Researcher: Which surface of the target does this minibinder cover? The target is a DUF5675 domain-containing protein from Dyadobacter, possibly just one domain of it.

Target sequence: MEIKSKRILKGANSTLSRLRVNDKFFGYVLEDTDRGLIQGMPLAEIQRIKVPARTAIPTGRYRVDITWSNRFKRKMIILIGVPGFSGIRSHSGNTHQNTDGCLLTGFKSGTENGEFMVGDSRLASEALHKAVLAALTAGEEVWWTITQDYQ

Starting binder: MPNPASEFADPETRKKLEYVEKLNEEYHKNDVKKYNLKKEGDPKAEKVKKIVEKLLNKQLKILEKLEKKEKNPKVKKYIQSFIKFIKKAKKKQ

In silico complex, binder last:
Amino acid sequence: MEIKSKRILKGANSTLSRLRVNDKFFGYVLEDTDRGLIQGMPLAEIQRIKVPARTAIPTGRYRVDITWSNRFKRKMIILIGVPGFSGIRSHSGNTHQNTDGCLLTGFKSGTENGEFMVGDSRLASEALHKAVLAALTAGEEVWWTITQDYQ
Amino acid sequence: MPNPASEFADPETRKKLEYVEKLNEEYHKNDVKKYNLKKEGDPKAEKVKKIVEKLLNKQLKILEKLEKKEKNPKVKKYIQSFIKFIKKAKKKQ
Repeated sequence: MEIKSKRILKGANSTLSRLRVNDKFFGYVLEDTDRGLIQGMPLAEIQRIKVPARTAIPTGRYRVDITWSNRFKRKMIILIGVPGFSGIRSHSGNTHQNTDGCLLTGFKSGTENGEFMVGDSRLASEALHKAVLAALTAGEEVWWTITQDYQ
Repeated sequence: MPNPASEFADPETRKKLEYVEKLNEEYHKNDVKKYNLKKEGDPKAEKVKKIVEKLLNKQLKILEKLEKKEKNPKVKKYIQSFIKFIKKAKKKQ
């Protein structure tokens, strides 16, 4: 299973991506500020650049799992081995104030107070969770690739 | 449930909905630009407001045509929700 988010719009505190799942348009992803991090970047450089809880994770390719979250008290999508970051999950939320470095999904995109946002986030998050769970249960690997193309 | 447009729309409708999504992305870009220009007191905000209005109207025209033709209830509800979102955005202009 291939989850692909392409960052298309860069805001001061928010980053909006177009989300595709197995080459089909799924919706959008909202992240924190894109500070130019990449997966191959030295860890020390990532730590120097990042602002805790306010930085979009490095572009790259990440293995996806579903694990228990003590914070949210449920099983949730997680990206494995994100350099310089721990506990990076995909879940519901509408604005960059809800991100804390995570990936917020929505079937709709929007704007509010000069920042990007997502809508239908609970529905989109539930749909993605079910699709990932089904793939993992069938013995498939799940990967999430993050790229950028700010035209 | 998967995204209804991607899973249930016929290829022609899906292609038109993808085009509308691209117009919507351009609307977001210009809406943020308009907000920042207005906050700075820059008169260019008025030119960008006209671009935003044009983008919203173009999306609405396409969506209303698709909604009338659409027979699949899940795809029709997706289109109707999108129309509602665009109409709300036009009121805030």

Modeller: It covers mostly strands and a connecting loop. The binder's N-terminal end lies by the target's Phe25, Phe26 and Phe107, while its second helix runs past target Ile8, Leu9, Arg18 and Tyr28 and along Ser109 to Phe116. All structures and binding changes here are computed from modelled interfaces, with nothing measured.

Researcher: Every swap is in the binder. What does M1Y do? Met1 only grazes the target's Phe107 and Ala127.

Modeller: Predicted affinity is essentially unchanged. Tyr1 rests on target Ala131, and binder Phe85 settles against target Lys108, with no evident benefit. The starting design stays.

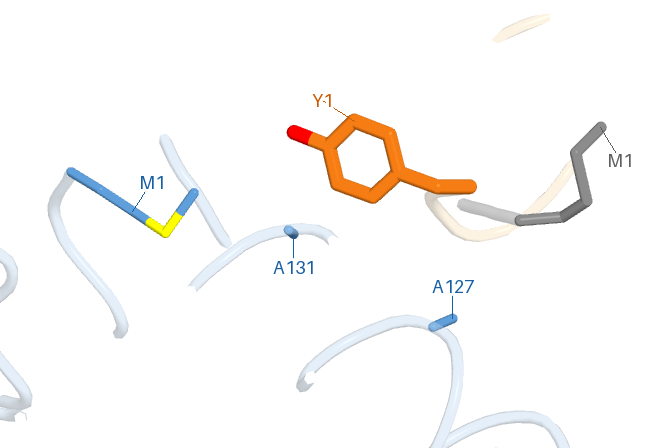
M1Y near the target's Met1, Ala127 and Ala131, with the old side chain gray, the new one orange and target residues blue. Throughout, dashed lines are the polar contacts of just the one model drawn; some don't hold up in repeat predictions, and the text doesn't count them.

Researcher: And K22S+H28Y? Lys22 brushes target Arg18. His28 hydrogen-bonds to target Ser109 and lies against Ser109, Gly110, Thr111 and Phe116.

Modeller: That variant is predicted to bind far worse. Ser22 makes no lasting contact, and the new tyrosine lies against target Leu9, Lys10 and Phe116, bonding to the Lys10 backbone. The binder shifts, and its Glu25 leaves target Tyr28. The larger ring may not fit, though the two swaps aren't separated.

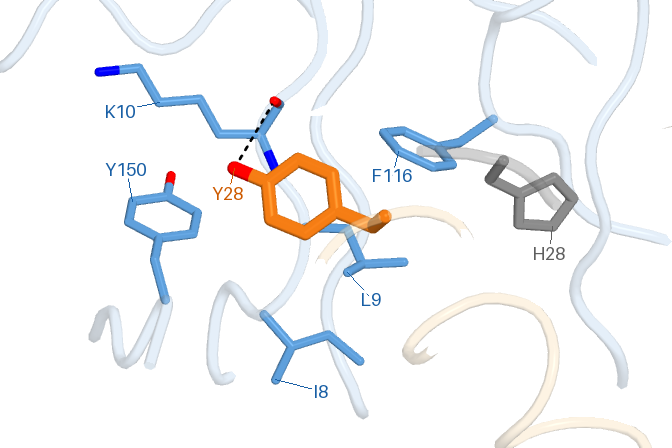
H28Y with the target's Ile8, Leu9, Lys10, Phe116 and Tyr150, the old binder overlaid on the new pose.

Researcher: What about E25D? Glu25 forms a salt bridge with target Arg18, hydrogen-bonds to Tyr28, and rests on Ile8 and Tyr28.

Modeller: Predicted affinity decreases. Asp25 keeps the salt bridge and the Ile8 contact but loses target Tyr28. Being one carbon shorter, it probably cannot reach both polar partners.

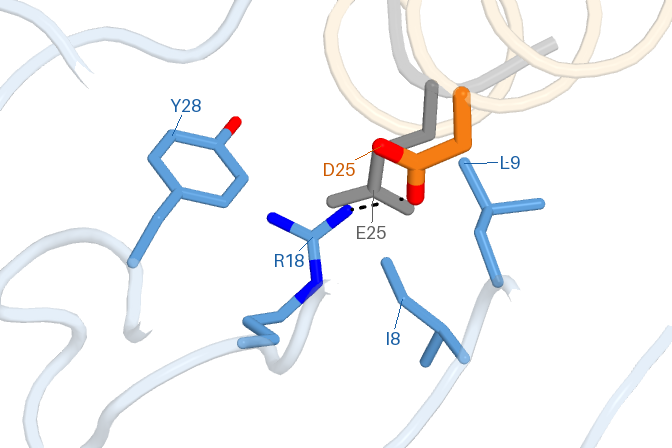
E25D beside the target's Ile8, Leu9, Arg18 and Tyr28.

Researcher: How does M1F+E7I fare? Met1 has its glancing contacts, and Glu7 makes a salt bridge with target Lys24.

Modeller: It ranks about level and isn't kept. Phe1 skims target Phe26, and Ile7 has no stable partner. The salt bridge seems dispensable, unless the swaps offset each other.

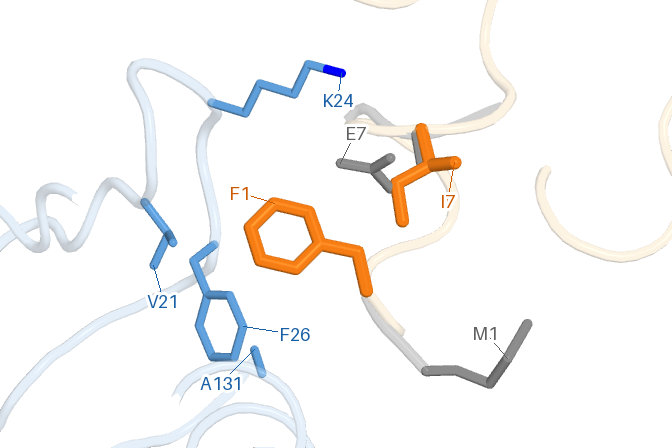
M1F+E7I with the target's Val21, Lys24, Phe26 and Ala131, the old binder overlaid on the new pose.

Researcher: Take D31N+Y35L. Asp31 hydrogen-bonds to target Thr111, and Tyr35 covers the loop at Asn113 and Gly114.

Modeller: This is a poorer predicted binder. Asn31 preserves the bond, but Leu35 hardly reaches target Gly114, and binder Asn24 loses its bond to target Ser109. A broad ring may cover the loop better, although the lost charge could also matter.

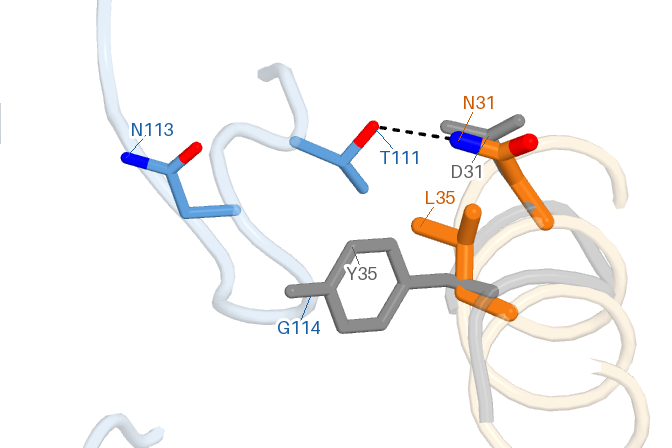
D31N+Y35L beside the target's Thr111, Asn113 and Gly114.

Researcher: What happens with D31F+F85M? Asp31 has that Thr111 bond, while Phe85, in the fourth helix, lightly touches target Ser109 and Gly110.

Modeller: Predicted affinity decreases sharply. Met85 meets target Lys108, and Phe31 leans on Thr111 but cannot hydrogen-bond to it. Binder Val32 also loses Thr111, and Lys29 its bond to target Gln151. A bulky nonpolar group beside a hydroxyl is a plausible cause, but isn't isolated.

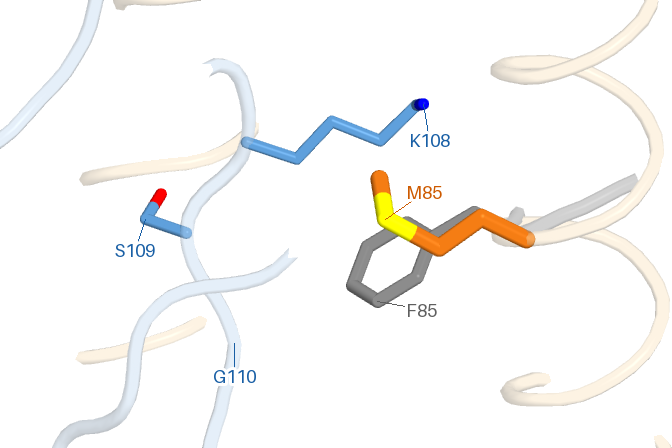
F85M near the target's Lys108, Ser109 and Gly110.

Researcher: And K29I+Y78M? Lys29 lies on target Leu9 and bonds to the Gln151 backbone. Tyr78 grazes the target's Phe25, Phe107 and Lys108.

Modeller: The pair ranks much lower. Ile29 retains only Leu9, and Met78 has no consistent contact. The binder moves, losing contacts with target Phe25 and Phe26. Either original residue might help seat it.

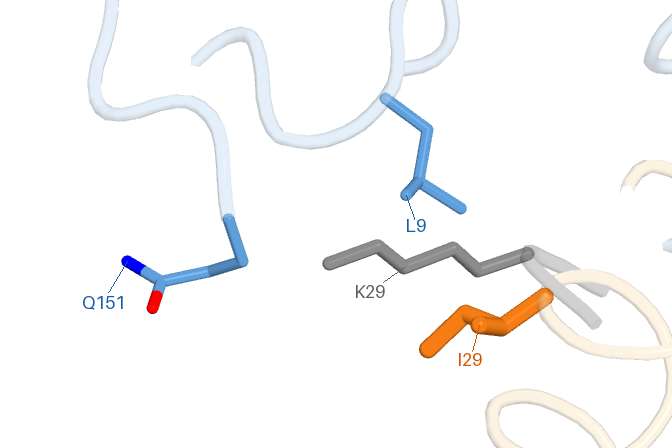
K29I beside the target's Leu9 and Gln151.

Researcher: How about E25Q+Y35E? Glu25 engages the target's Ile8, Arg18 and Tyr28, and Tyr35 covers Asn113 and Gly114.

Modeller: It is predicted to impair binding. Glu35 still touches the loop, but Gln25 keeps only Ile8. Other contacts rearrange, with binder Asp31 losing target Thr111. A neutral amide cannot form the salt bridge, which may account for part of the decline.

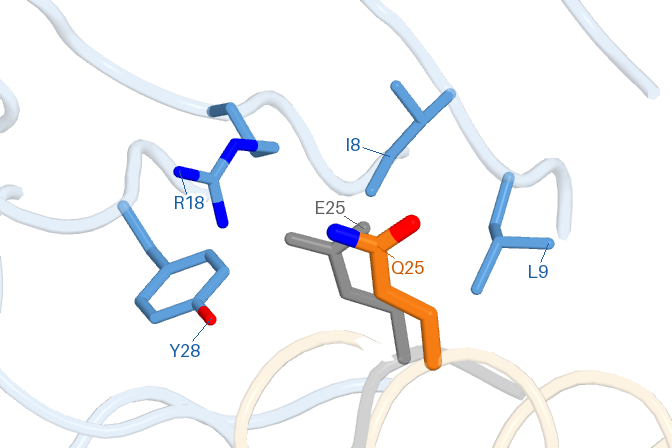
E25Q among the target's Ile8, Leu9, Arg18 and Tyr28.

Researcher: What does F85L do? Phe85 has only those light contacts with target Ser109 and Gly110.

Modeller: Predicted affinity increases, making this the best design so far. Leu85 nestles against target Lys108, perhaps suiting the hydrocarbon stretch of that side chain. Methionine and sometimes phenylalanine reach it too, so the contact alone doesn't explain the gain.

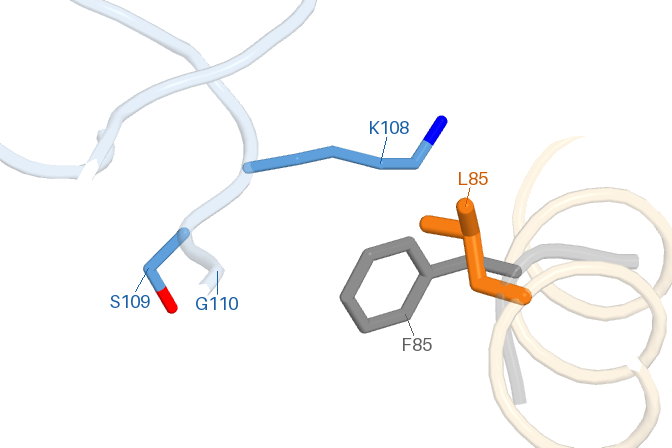
F85L near the target's Lys108, Ser109 and Gly110.

Researcher: Building on that, what about P2R? Pro2 skims the target's Phe26 and Phe107.

Modeller: The variant is predicted to bind worse. Arg2 only brushes target Phe107 and Ala127, so the contacts explain little. Proline's rigidity may help organize this end of the chain.

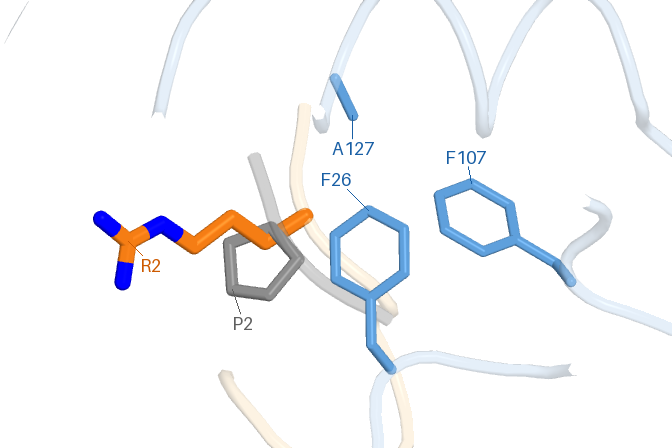
P2R near the target's Phe26, Phe107 and Ala127.

Researcher: And H28G? His28 bonds to target Ser109 and fits against Ser109 through Thr111, plus Phe116.

Modeller: It ranks far lower. No reliable binding arrangement emerges, so new contacts can't be assigned. Glycine offers no side chain for packing and tends to destabilize helices, and either could contribute.

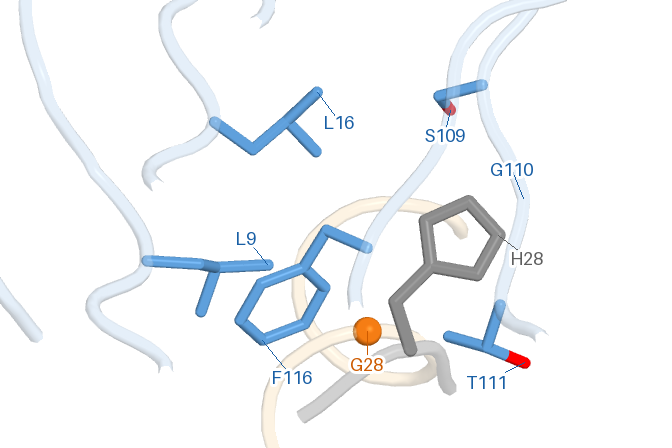
H28G with the target's Leu9, Leu16, Ser109, Gly110, Thr111 and Phe116, the variant overlaid on the earlier design's pose.

Researcher: What comes of F82S? Phe82 has no persistent contact with the target.

Modeller: It is predicted to improve binding and is carried forward with F85L. Ser82 hydrogen-bonds to target Lys108, as does the backbone of binder Tyr78, while binder Ser81 gives up its own bond to that lysine. The small hydroxyl probably gives the amino group both room and a partner.

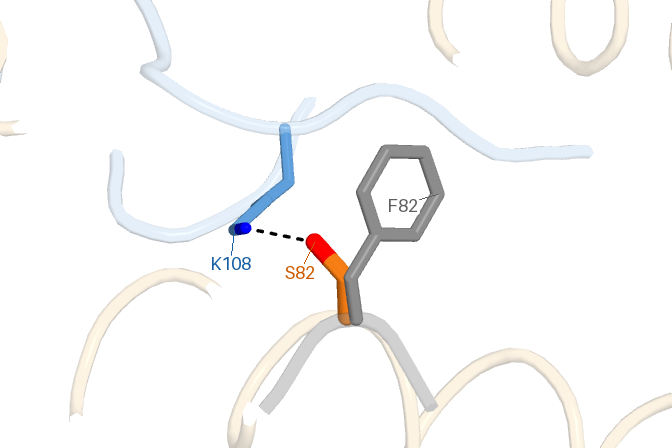
F82S beside the target's Lys108.

Researcher: How does D31P fare? Asp31 supplies the hydrogen bond to target Thr111.

Modeller: This is a much poorer predicted binder. Pro31 makes no stable contact, and the binder shifts, separating its Glu25 from target Tyr28 and its Lys29 from target Gln151. Proline lacks the backbone NH a helix needs, so distortion probably compounds the lost bond.

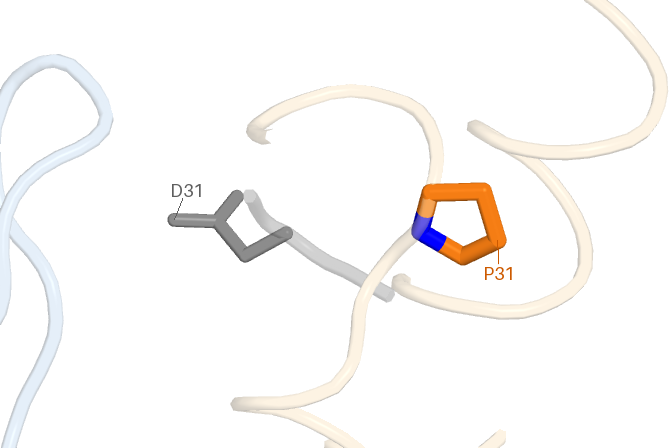
D31P with the old binder overlaid on the new pose and no target residue near enough to draw.

Researcher: Consider V32I+Y78W. Val32 sits on target Thr111, Gly114 and Phe116. Tyr78 now rests on Lys108 and bonds to it through its backbone.

Modeller: Predicted affinity decreases. Ile32 adds target Glu115, and Trp78 lies on Phe107 and Lys108 without the backbone bond. The extra packing may not repay that loss, but either swap could be responsible.

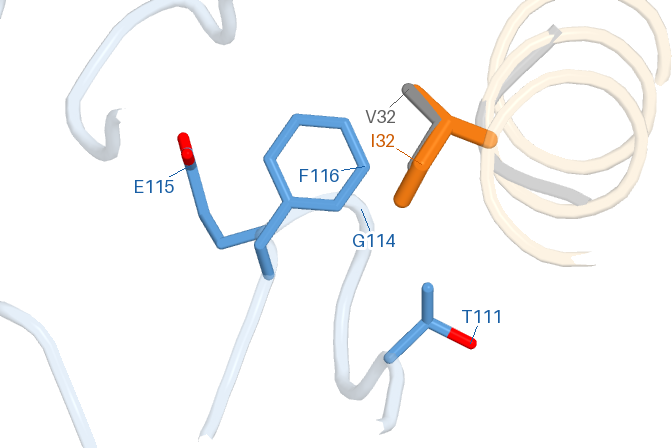
V32I among the target's Thr111, Gly114, Glu115 and Phe116.

Researcher: And E21Y? Glu21 rests on target Phe25 and hydrogen-bonds to target Tyr28.

Modeller: Predicted binding holds about steady, so Glu21 stays. Tyr21 keeps the Phe25 contact without the bond, suggesting that the bond matters little or that the ring compensates.

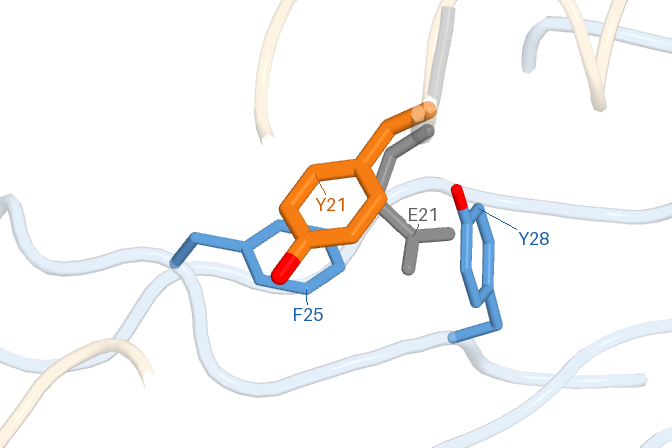
E21Y beside the target's Phe25 and Tyr28.

Researcher: What about E25K? Glu25 still pairs with the target's Arg18 and Tyr28 and touches Ile8.

Modeller: It ranks lower. Lys25 lies on target Ile8 and Leu9 but loses both polar partners. Binder Glu21 takes up a salt bridge with Arg18, while Lys29 loses target Gln151. With the aspartate and glutamine variants, this suggests that the position needs both negative charge and reach.

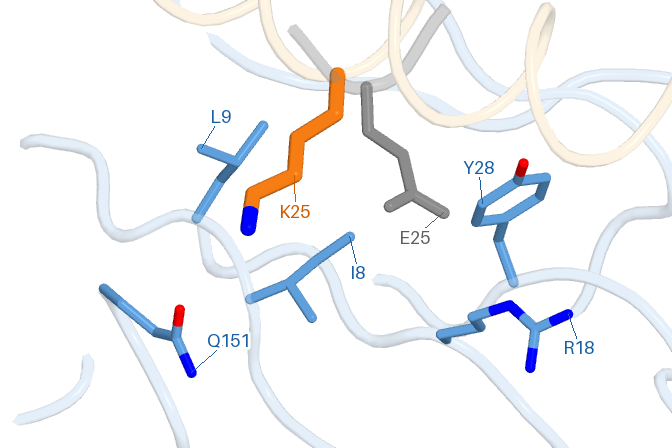
E25K among the target's Ile8, Leu9, Arg18, Tyr28 and Gln151.

Researcher: How does N24S+H28A do? Both old residues hydrogen-bond to target Ser109, and His28 also lies against Ser109 through Thr111 and Phe116.

Modeller: It is a better predicted binder and becomes the best design so far. Ser24 keeps the Ser109 bond, while Ala28 touches just target Phe116. Binder Tyr27 gains a bond to target Thr111, Asp31 packs against it, and Met1 meets target Val21, though Lys29 loses Gln151. Alanine may let the helix settle without tyrosine's bulk or glycine's flexibility, but neither swap can be credited alone.

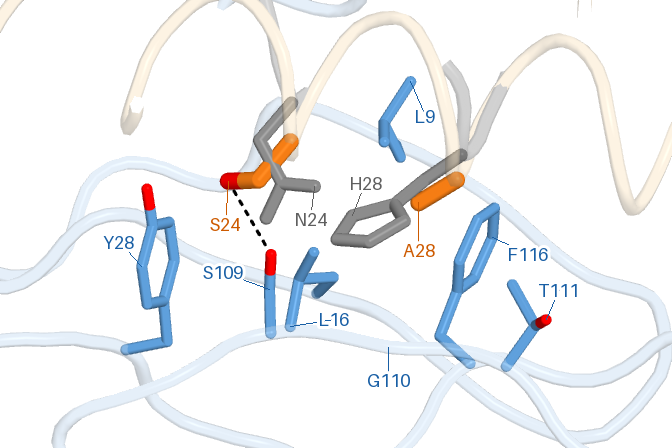
N24S+H28A with the target's Leu9, Leu16, Tyr28, Ser109, Gly110, Thr111 and Phe116.

Researcher: And K29T+S81K? Lys29 rests on target Leu9, and Ser81 hydrogen-bonds to target Asp120.

Modeller: Predicted affinity decreases greatly. Lys81 forms a salt bridge with Asp120, but Thr29 scarcely touches target Leu9 and Phe116. Binder Val32 loses target Glu115, and Tyr78 loses target Phe107. Weaker packing or crowding by the new lysine could outweigh the charge pair.

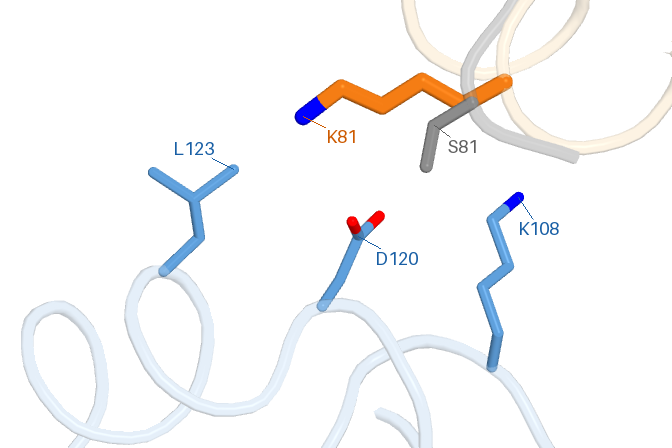
S81K near the target's Lys108, Asp120 and Leu123.

Researcher: Which design comes out best overall?

Modeller: The one carrying N24S+H28A+F82S+F85L. It is predicted to bind far better than the start, with a confidently modelled interface.

Final binder: MPNPASEFADPETRKKLEYVEKLSEEYAKNDVKKYNLKKEGDPKAEKVKKIVEKLLNKQLKILEKLEKKEKNPKVKKYIQSSIKLIKKAKKKQ

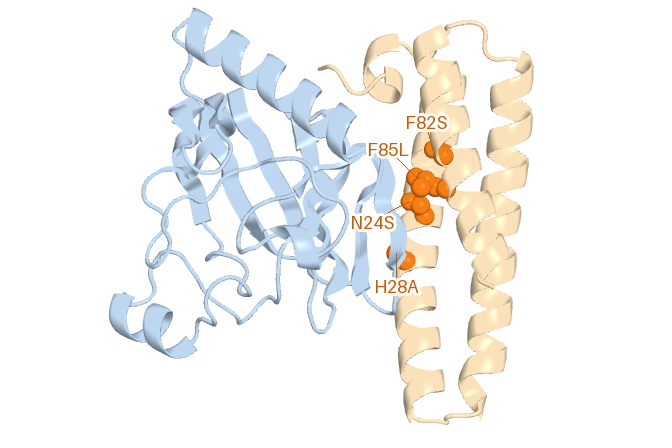
The final complex, with the target pale blue, the binder pale orange and side chains that differ from the start as orange spheres.

Researcher: So what does this target want from a binder?

Modeller: The predictions favor an intact second helix, with Glu25 reaching the target's Arg18 and Tyr28. They favor small residues at binder positions 24 and 28, judged as a pair: serine bonding to target Ser109 and alanine against Phe116. Binder Tyr27 and Asp31 give target Thr111 polar partners, Lys29 covers Leu9, and Val32 and Tyr35 cover the region around Gly114.

In the fourth helix, they favor surrounding target Lys108 with Ser82 as a hydrogen-bond partner and Leu85 and Tyr78 for packing, while Ser81 bonds to target Asp120. Binder Asn3 and Ser6 hold the target backbone at Phe26 and Phe25, and positions 1, 7 and 21 appear tolerant.

The predictions argue against shortening Glu25 or changing its charge, and against arginine at binder position 2, glycine at 28 or proline at 31. On evidence from paired swaps only, they also disfavor large rings at 28 or 31, beta-branched residues at 29, and replacing Tyr35 or Tyr78.